A tyrosine on an exposed strand marks the centre of this site on the pyrimidine/purine nucleoside phosphorylase of Pseudomonadota. The binder is a nanobody, and its variants are compared one mutation at a time with the parent, the best design up to that step. Every structure here, and every verdict on whether binding grows, fades or holds, comes from computation rather than measurement.

Target: MSTQFDHASINKKANVYFDGKCISYNITFPDQTRKTVGVIMPGTLNFGTDVPEVMEIVDGKCRVRIGSDGEWKNCSGGQQFKVPAKSSFEIEVQETVHYVCHFNNQ

Starting nanobody: EVQLVESGGGVVQPGGSLRLSCAASGFTFSDYPMYWYRQAAGIERELIASIRNDGGAYYVDSVKGRFTISRDNSENTMYLQMNSLRAEDTGLYYCAKPELASLNQDYGVKNLAYWGQGTLVTVSS

Numbering runs sequentially along each chain, without an antibody scheme. At the start, the central tyrosine, target Tyr17, meets binder Asp31 from CDR1 and Ala101, Ser102, Leu103 and Gln105 from CDR3. The binder's CDR2 lies to one side, by target Asn15 and Asn26.

Step 1. What happens when binder Lys110, in CDR3, changes to Asp?

Prediction: Binding stays about the same, and the starting design remains the parent. Lysine only brushes target Asp50 and Lys86, whereas aspartate rests against Lys86 and forms a salt bridge. Competition from water may limit what that pairing is worth.

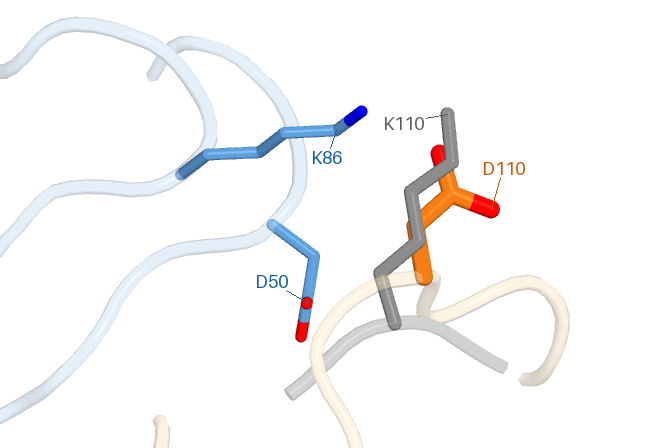
Lys110 to Asp near target Asp50 and Lys86, with the old side chain gray, the new one orange and target residues blue. Throughout, dashed lines are the polar contacts of just the one model drawn; the text follows the consensus of the predictions, so the two can differ.

Step 2. How does Asp54 to Phe, in CDR2, fare?

Prediction: The mutation is predicted to preserve binding and is not kept. Aspartate hydrogen-bonds to target Asn11 and Asn26 and lies against Lys13 and Asn15. Phenylalanine merely grazes the last three, so those bonds appear dispensable.

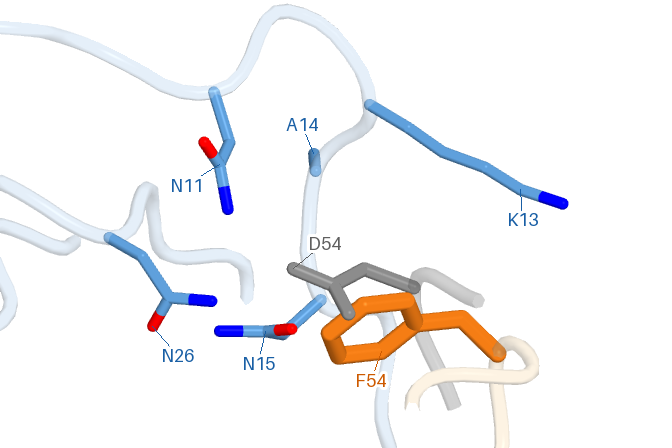
Asp54 to Phe among target Asn11, Lys13, Asn15 and Asn26.

Step 3. What follows from Asn111 to Ser in CDR3?

Prediction: Little changes, and the parent stands. Asparagine only skims target Asp50 and Lys86 at this stage, so the shorter serine, with no lasting contact, probably gives up little.

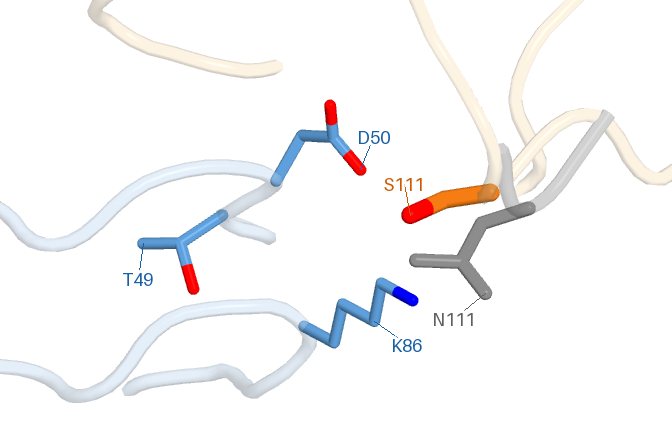
Asn111 to Ser near target Thr49, Asp50 and Lys86.

Step 4. What does Leu100 to Arg do in CDR3?

Prediction: Binding is expected to hold level, and leucine stays. It lies along target Asn46, Phe47 and Gly48, of which arginine retains only Gly48. A new hydrogen bond from binder Asn111 to target Asp50 may offset the lost packing.

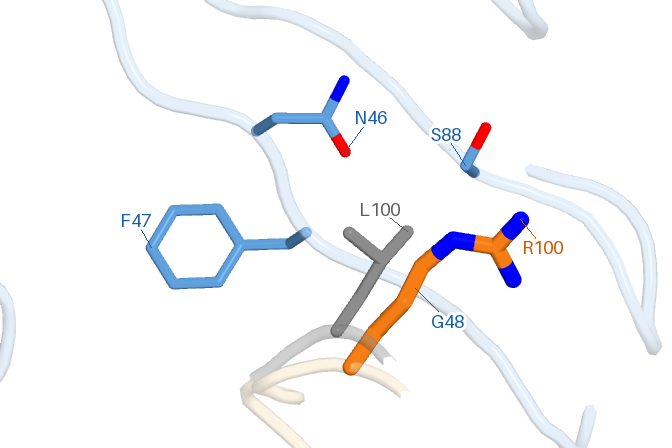
Leu100 to Arg beside target Asn46, Phe47, Gly48 and Ser88.

Step 5. How does binding respond to Leu103 to Phe in CDR3?

Prediction: It is essentially unchanged, so the parent remains. Leucine occupies a hydrophobic pocket of target Tyr17, Phe47, Met55, Phe89, Tyr99 and Cys101, and the larger ring also reaches target Cys22 and Phe103. Perhaps cancelling that gain, binder Ser102 loses its hydrogen bond to target Gly48, and binder Asp31 its packing against target Phe18.

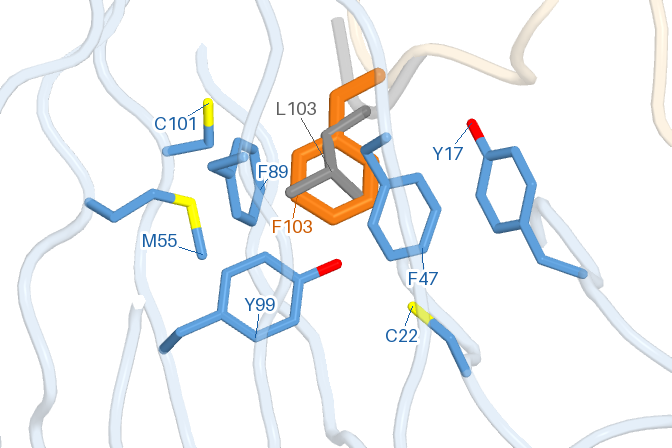
Leu103 to Phe amid target Tyr17, Cys22, Phe47, Met55, Phe89, Tyr99 and Cys101.

Step 6. What is the effect of Arg52 to Thr in CDR2?

Prediction: The variant matches the parent and is set aside. Arginine hardly reaches target Asn11 and Asn26, and threonine makes no stable contact, suggesting little is at stake.

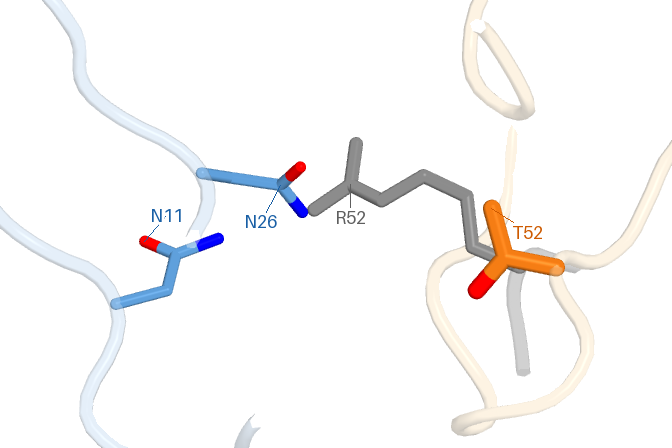
Arg52 to Thr near target Asn11 and Asn26.

Step 7. What comes of Asp31 to Arg in CDR1?

Prediction: This mutation is predicted to weaken binding and is dropped. Aspartate sits against target Tyr17 and Phe18 and hydrogen-bonds to the Phe18 backbone. A long, positive side chain may be unable to do likewise, but the variant cannot be placed reliably, so its contacts are unknown.

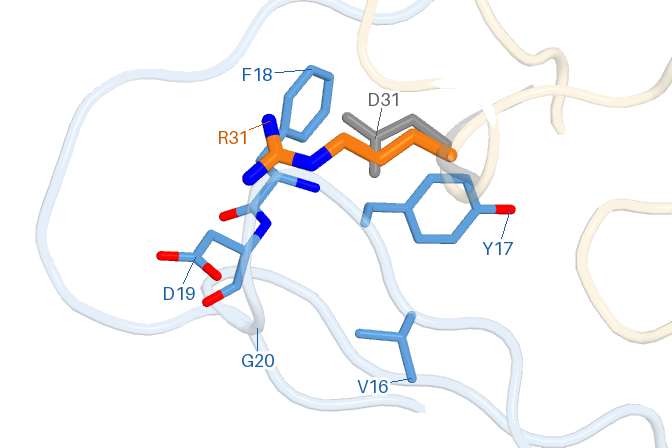
Asp31 to Arg, with the variant laid onto the parent's pose, near target Tyr17, Phe18 and Asp19.

Step 8. How does Gly108 to Leu, in CDR3, compare?

Prediction: Modelled binding is much the same, and glycine stays. Either residue only grazes target Asp50, so the added bulk seems to find no surface to cover. Binder Asp31 loses its packing against target Phe18 at no evident cost.

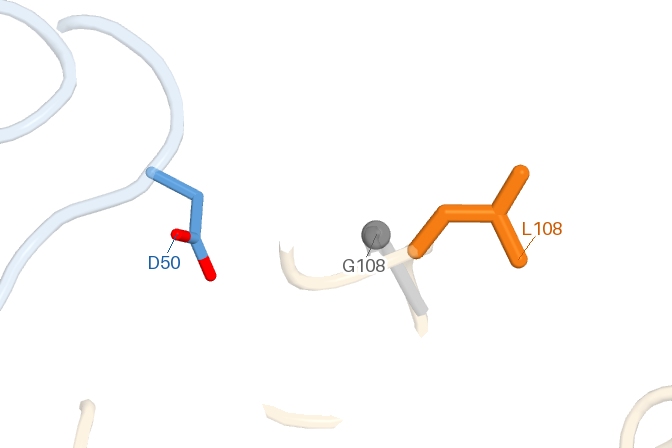
Gly108 to Leu near target Asp50.

Step 9. What happens with Leu103 to Val?

Prediction: Binding is predicted to be preserved, leaving the parent in place. The smaller valine touches only Phe47 and Cys101 in the target's pocket, while its backbone hydrogen-bonds to target Thr36. The pocket apparently accepts hydrophobic residues of several sizes.

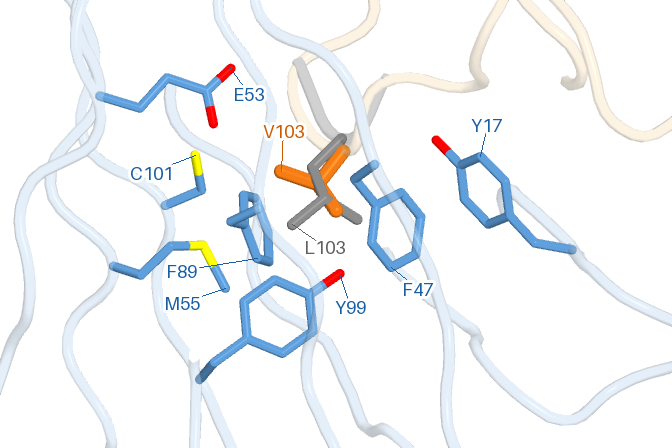
Leu103 to Val amid target Tyr17, Phe47, Met55, Phe89, Tyr99 and Cys101.

Step 10. What does Val109 to Tyr do in CDR3?

Prediction: Tyrosine is predicted to strengthen binding, and this variant becomes the parent. Like valine, it only brushes target Asp50, though it also skims target Gln106. The benefit may be indirect: binder Tyr107 now leans on target Asp50, and the backbone of binder Leu103 bonds to target Thr36.

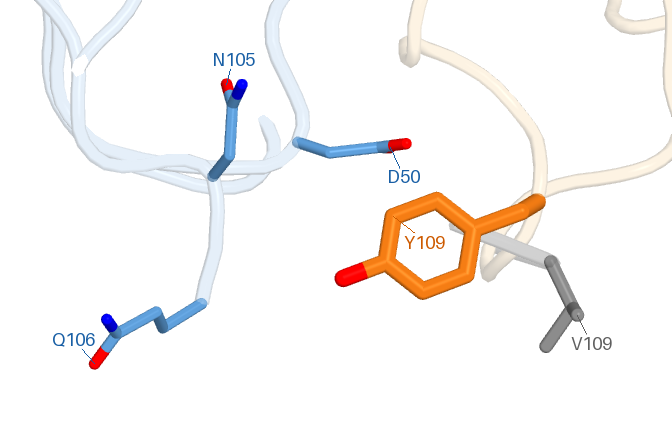
Val109 to Tyr near target Asp50, Asn105 and Gln106.

Step 11. How does Gln105 to Tyr, in CDR3, fare?

Prediction: The swap is predicted to weaken binding, so glutamine stays. In this parent its amide hydrogen-bonds to target Asn15 and Tyr17, whereas tyrosine just grazes target Asn26. Binder Asn53 and Asp54 also lose contacts with target Asn15 and Asn26, respectively. The ring probably fits this polar patch poorly, and new packing by binder Tyr109 does not compensate.

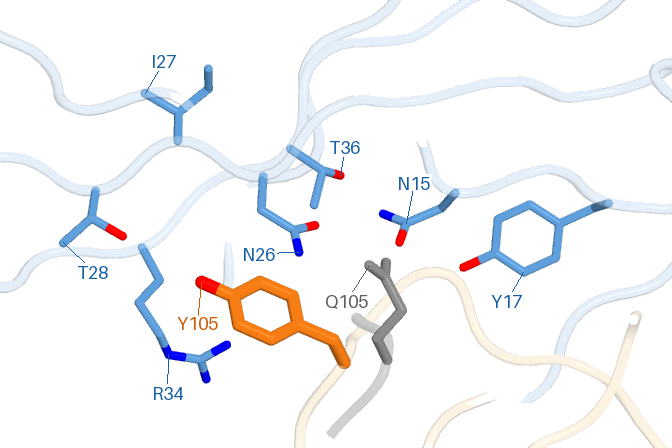
Gln105 to Tyr among target Asn15, Tyr17, Asn26, Arg34 and Thr36.

Step 12. What follows from Ala101 to Leu in CDR3?

Prediction: No real change is expected, and leucine is not adopted. Both residues lie against target Tyr17 and Phe18 and share a backbone hydrogen bond with target Gly48. Binder Asp54 gains a salt bridge to target Lys13 while binder Asp31 loses its hold on Tyr17 and Phe18, possibly an even trade.

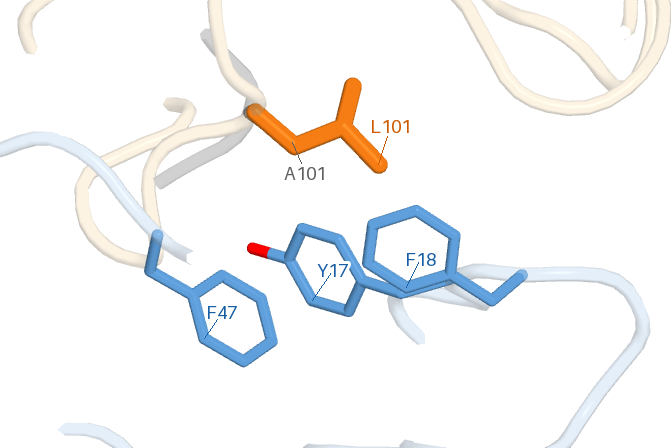
Ala101 to Leu beside target Tyr17, Phe18 and Phe47.

Step 13. What follows from Ala101 to Pro?

Prediction: The mutation is predicted to strengthen binding and joins Tyr109 in the parent. Proline keeps alanine's contacts and adds target Phe47, and its ring may steady the loop in a way alanine and leucine cannot. Binder Tyr109 settles against target Thr49 and Asp50, and the backbone of binder Lys110 bonds to that aspartate, although binder Asn104 and Tyr107 each lose a contact.

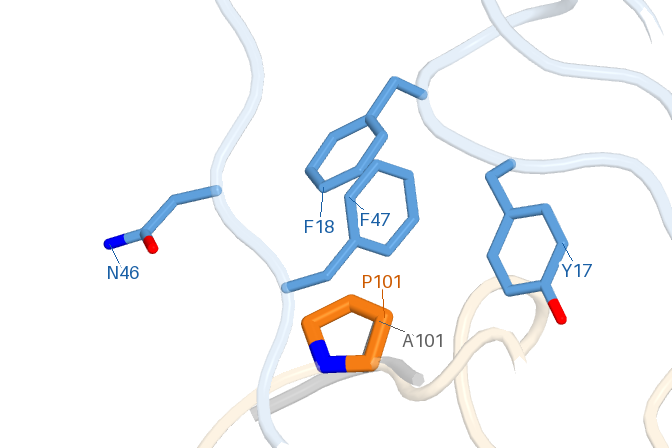
Ala101 to Pro beside target Tyr17, Phe18, Asn46 and Phe47.

Step 14. What is the effect of Pro33 to Ala in CDR1?

Prediction: Alanine, predicted to strengthen binding, is carried forward. Neither residue has a lasting target contact, so any effect is presumably indirect, perhaps through loop shape. Binder Asn104 and Gln105 gain hydrogen bonds to target Arg34 and Asn15, respectively, while binder Pro101 leaves target Phe47 and binder Leu103 loses its bond to target Thr36.

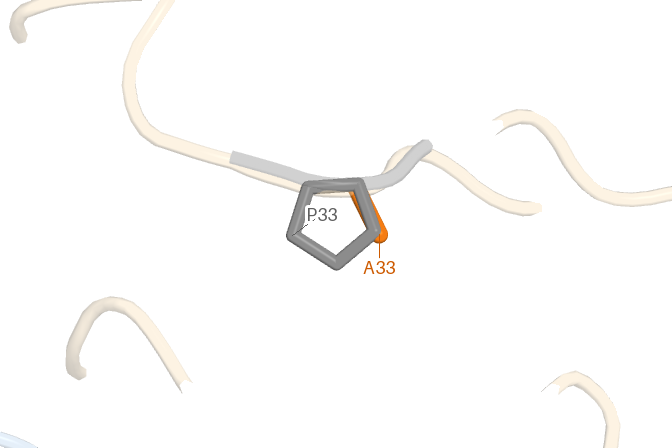
Pro33 to Ala, with no target residue close enough to draw.

Step 15. How does binding respond to Lys110 to Ile?

Prediction: It is predicted to weaken, and lysine is retained. Isoleucine rests against target Asp50 but lacks lysine's backbone hydrogen bond to it. Binder Asn111 also loses bonds to target Thr49 and Asp50, as does binder Gln105 to target Asn15. Since aspartate is tolerated in an earlier parent, branching near the backbone seems a likelier cause than the lost positive charge.

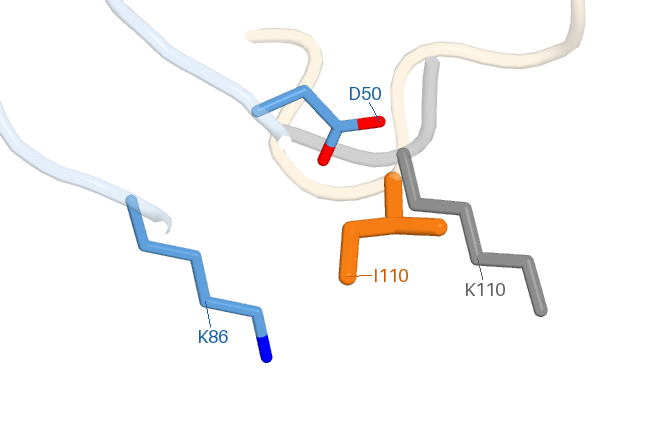
Lys110 to Ile near target Asp50 and Lys86.

Step 16. What comes of Asp31 to Ser?

Prediction: Serine is predicted to weaken binding and is passed over. It keeps both the packing against target Tyr17 and the bond to the target's Phe18 backbone, and binder Asp54 and Leu103 even gain backbone hydrogen bonds. The contacts do not explain this result.

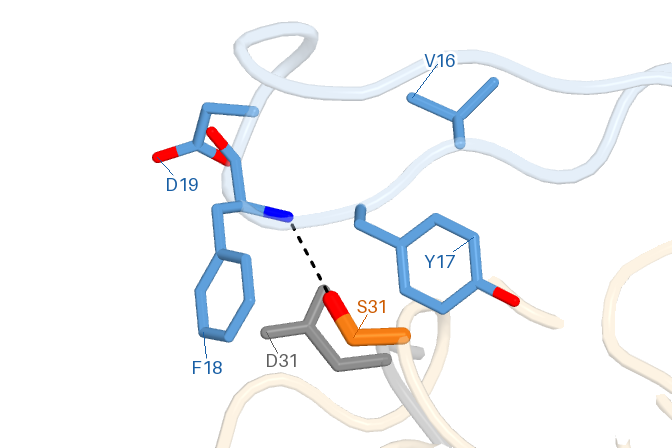
Asp31 to Ser beside target Val16, Tyr17, Phe18 and Asp19.

Step 17. What does Tyr109 to Arg do?

Prediction: Weaker binding is predicted, so tyrosine stays. By now it lies against target Thr49 and Asp50 and hydrogen-bonds to the Thr49 backbone, while arginine finds no stable partner. Binder Lys110 and Asn111 lose bonds to the same target residues, and binder Asn104 switches from target Arg34 to Glu53. The ring may help hold this stretch of CDR3 in place.

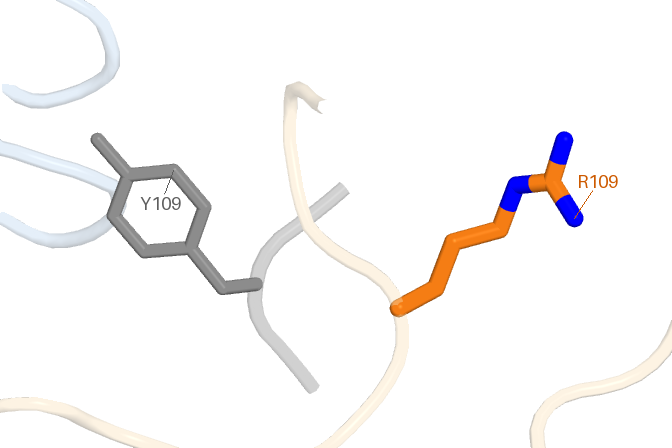
Tyr109 to Arg, with the parent laid onto the new pose and no target residue close enough to draw.

Step 18. How does Arg52 to Gly compare?

Prediction: Computed binding is about level, and the parent is kept. Glycine touches nothing steadily and removes a positive charge near target Arg34. Any relief may be offset by hydrogen bonds lost from binder Asn104 and Gln105, though Gln105 gains packing and binder Leu103 a backbone bond.

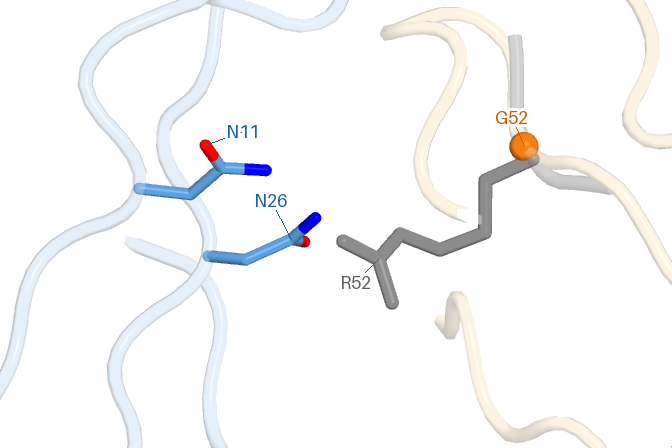
Arg52 to Gly near target Asn11 and Asn26.

The best design overall combines Pro33 to Ala, Ala101 to Pro and Val109 to Tyr. It is predicted to bind far better than the start, and its interface is modelled with confidence.

Final nanobody: EVQLVESGGGVVQPGGSLRLSCAASGFTFSDYAMYWYRQAAGIERELIASIRNDGGAYYVDSVKGRFTISRDNSENTMYLQMNSLRAEDTGLYYCAKPELPSLNQDYGYKNLAYWGQGTLVTVSS

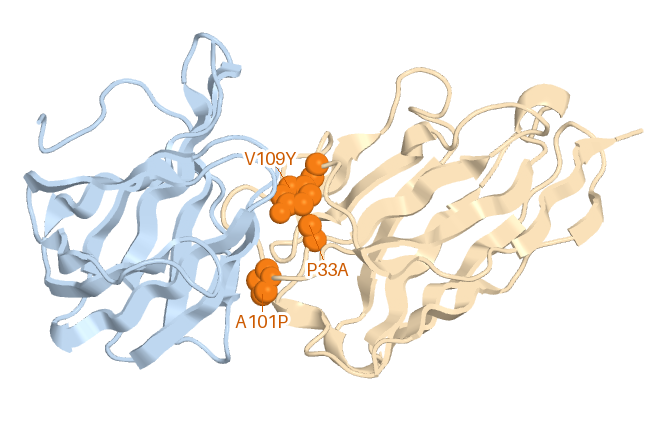
The whole final complex, with the target pale blue, the binder pale orange and the side chains that differ from the start as orange spheres.

The predictions favor a binder that surrounds target Tyr17 and follows the target chain from Asn46 to Asp50. CDR3 carries most of this interface, with proline at 101 against the target's aromatic rings, Ser102 supplying hydrogen bonds, a hydrophobic residue at 103 in the pocket, and glutamine at 105 linking target Asn15 and Tyr17. Binder Asn104 and Asp106 pair with target Arg34, while tyrosine at 109 and the backbone at 110 and 111 engage the target around Thr49 and Asp50. In CDR1, aspartate is favored at 31 and alanine over proline at 33.

The predictions argue against arginine or serine at binder position 31, tyrosine at 105, arginine at 109 and isoleucine at 110. The mutations tried at 52, 54, 100, 103, 108 and 111 make little difference, and an extra salt bridge or a more fully filled pocket does not by itself raise predicted binding.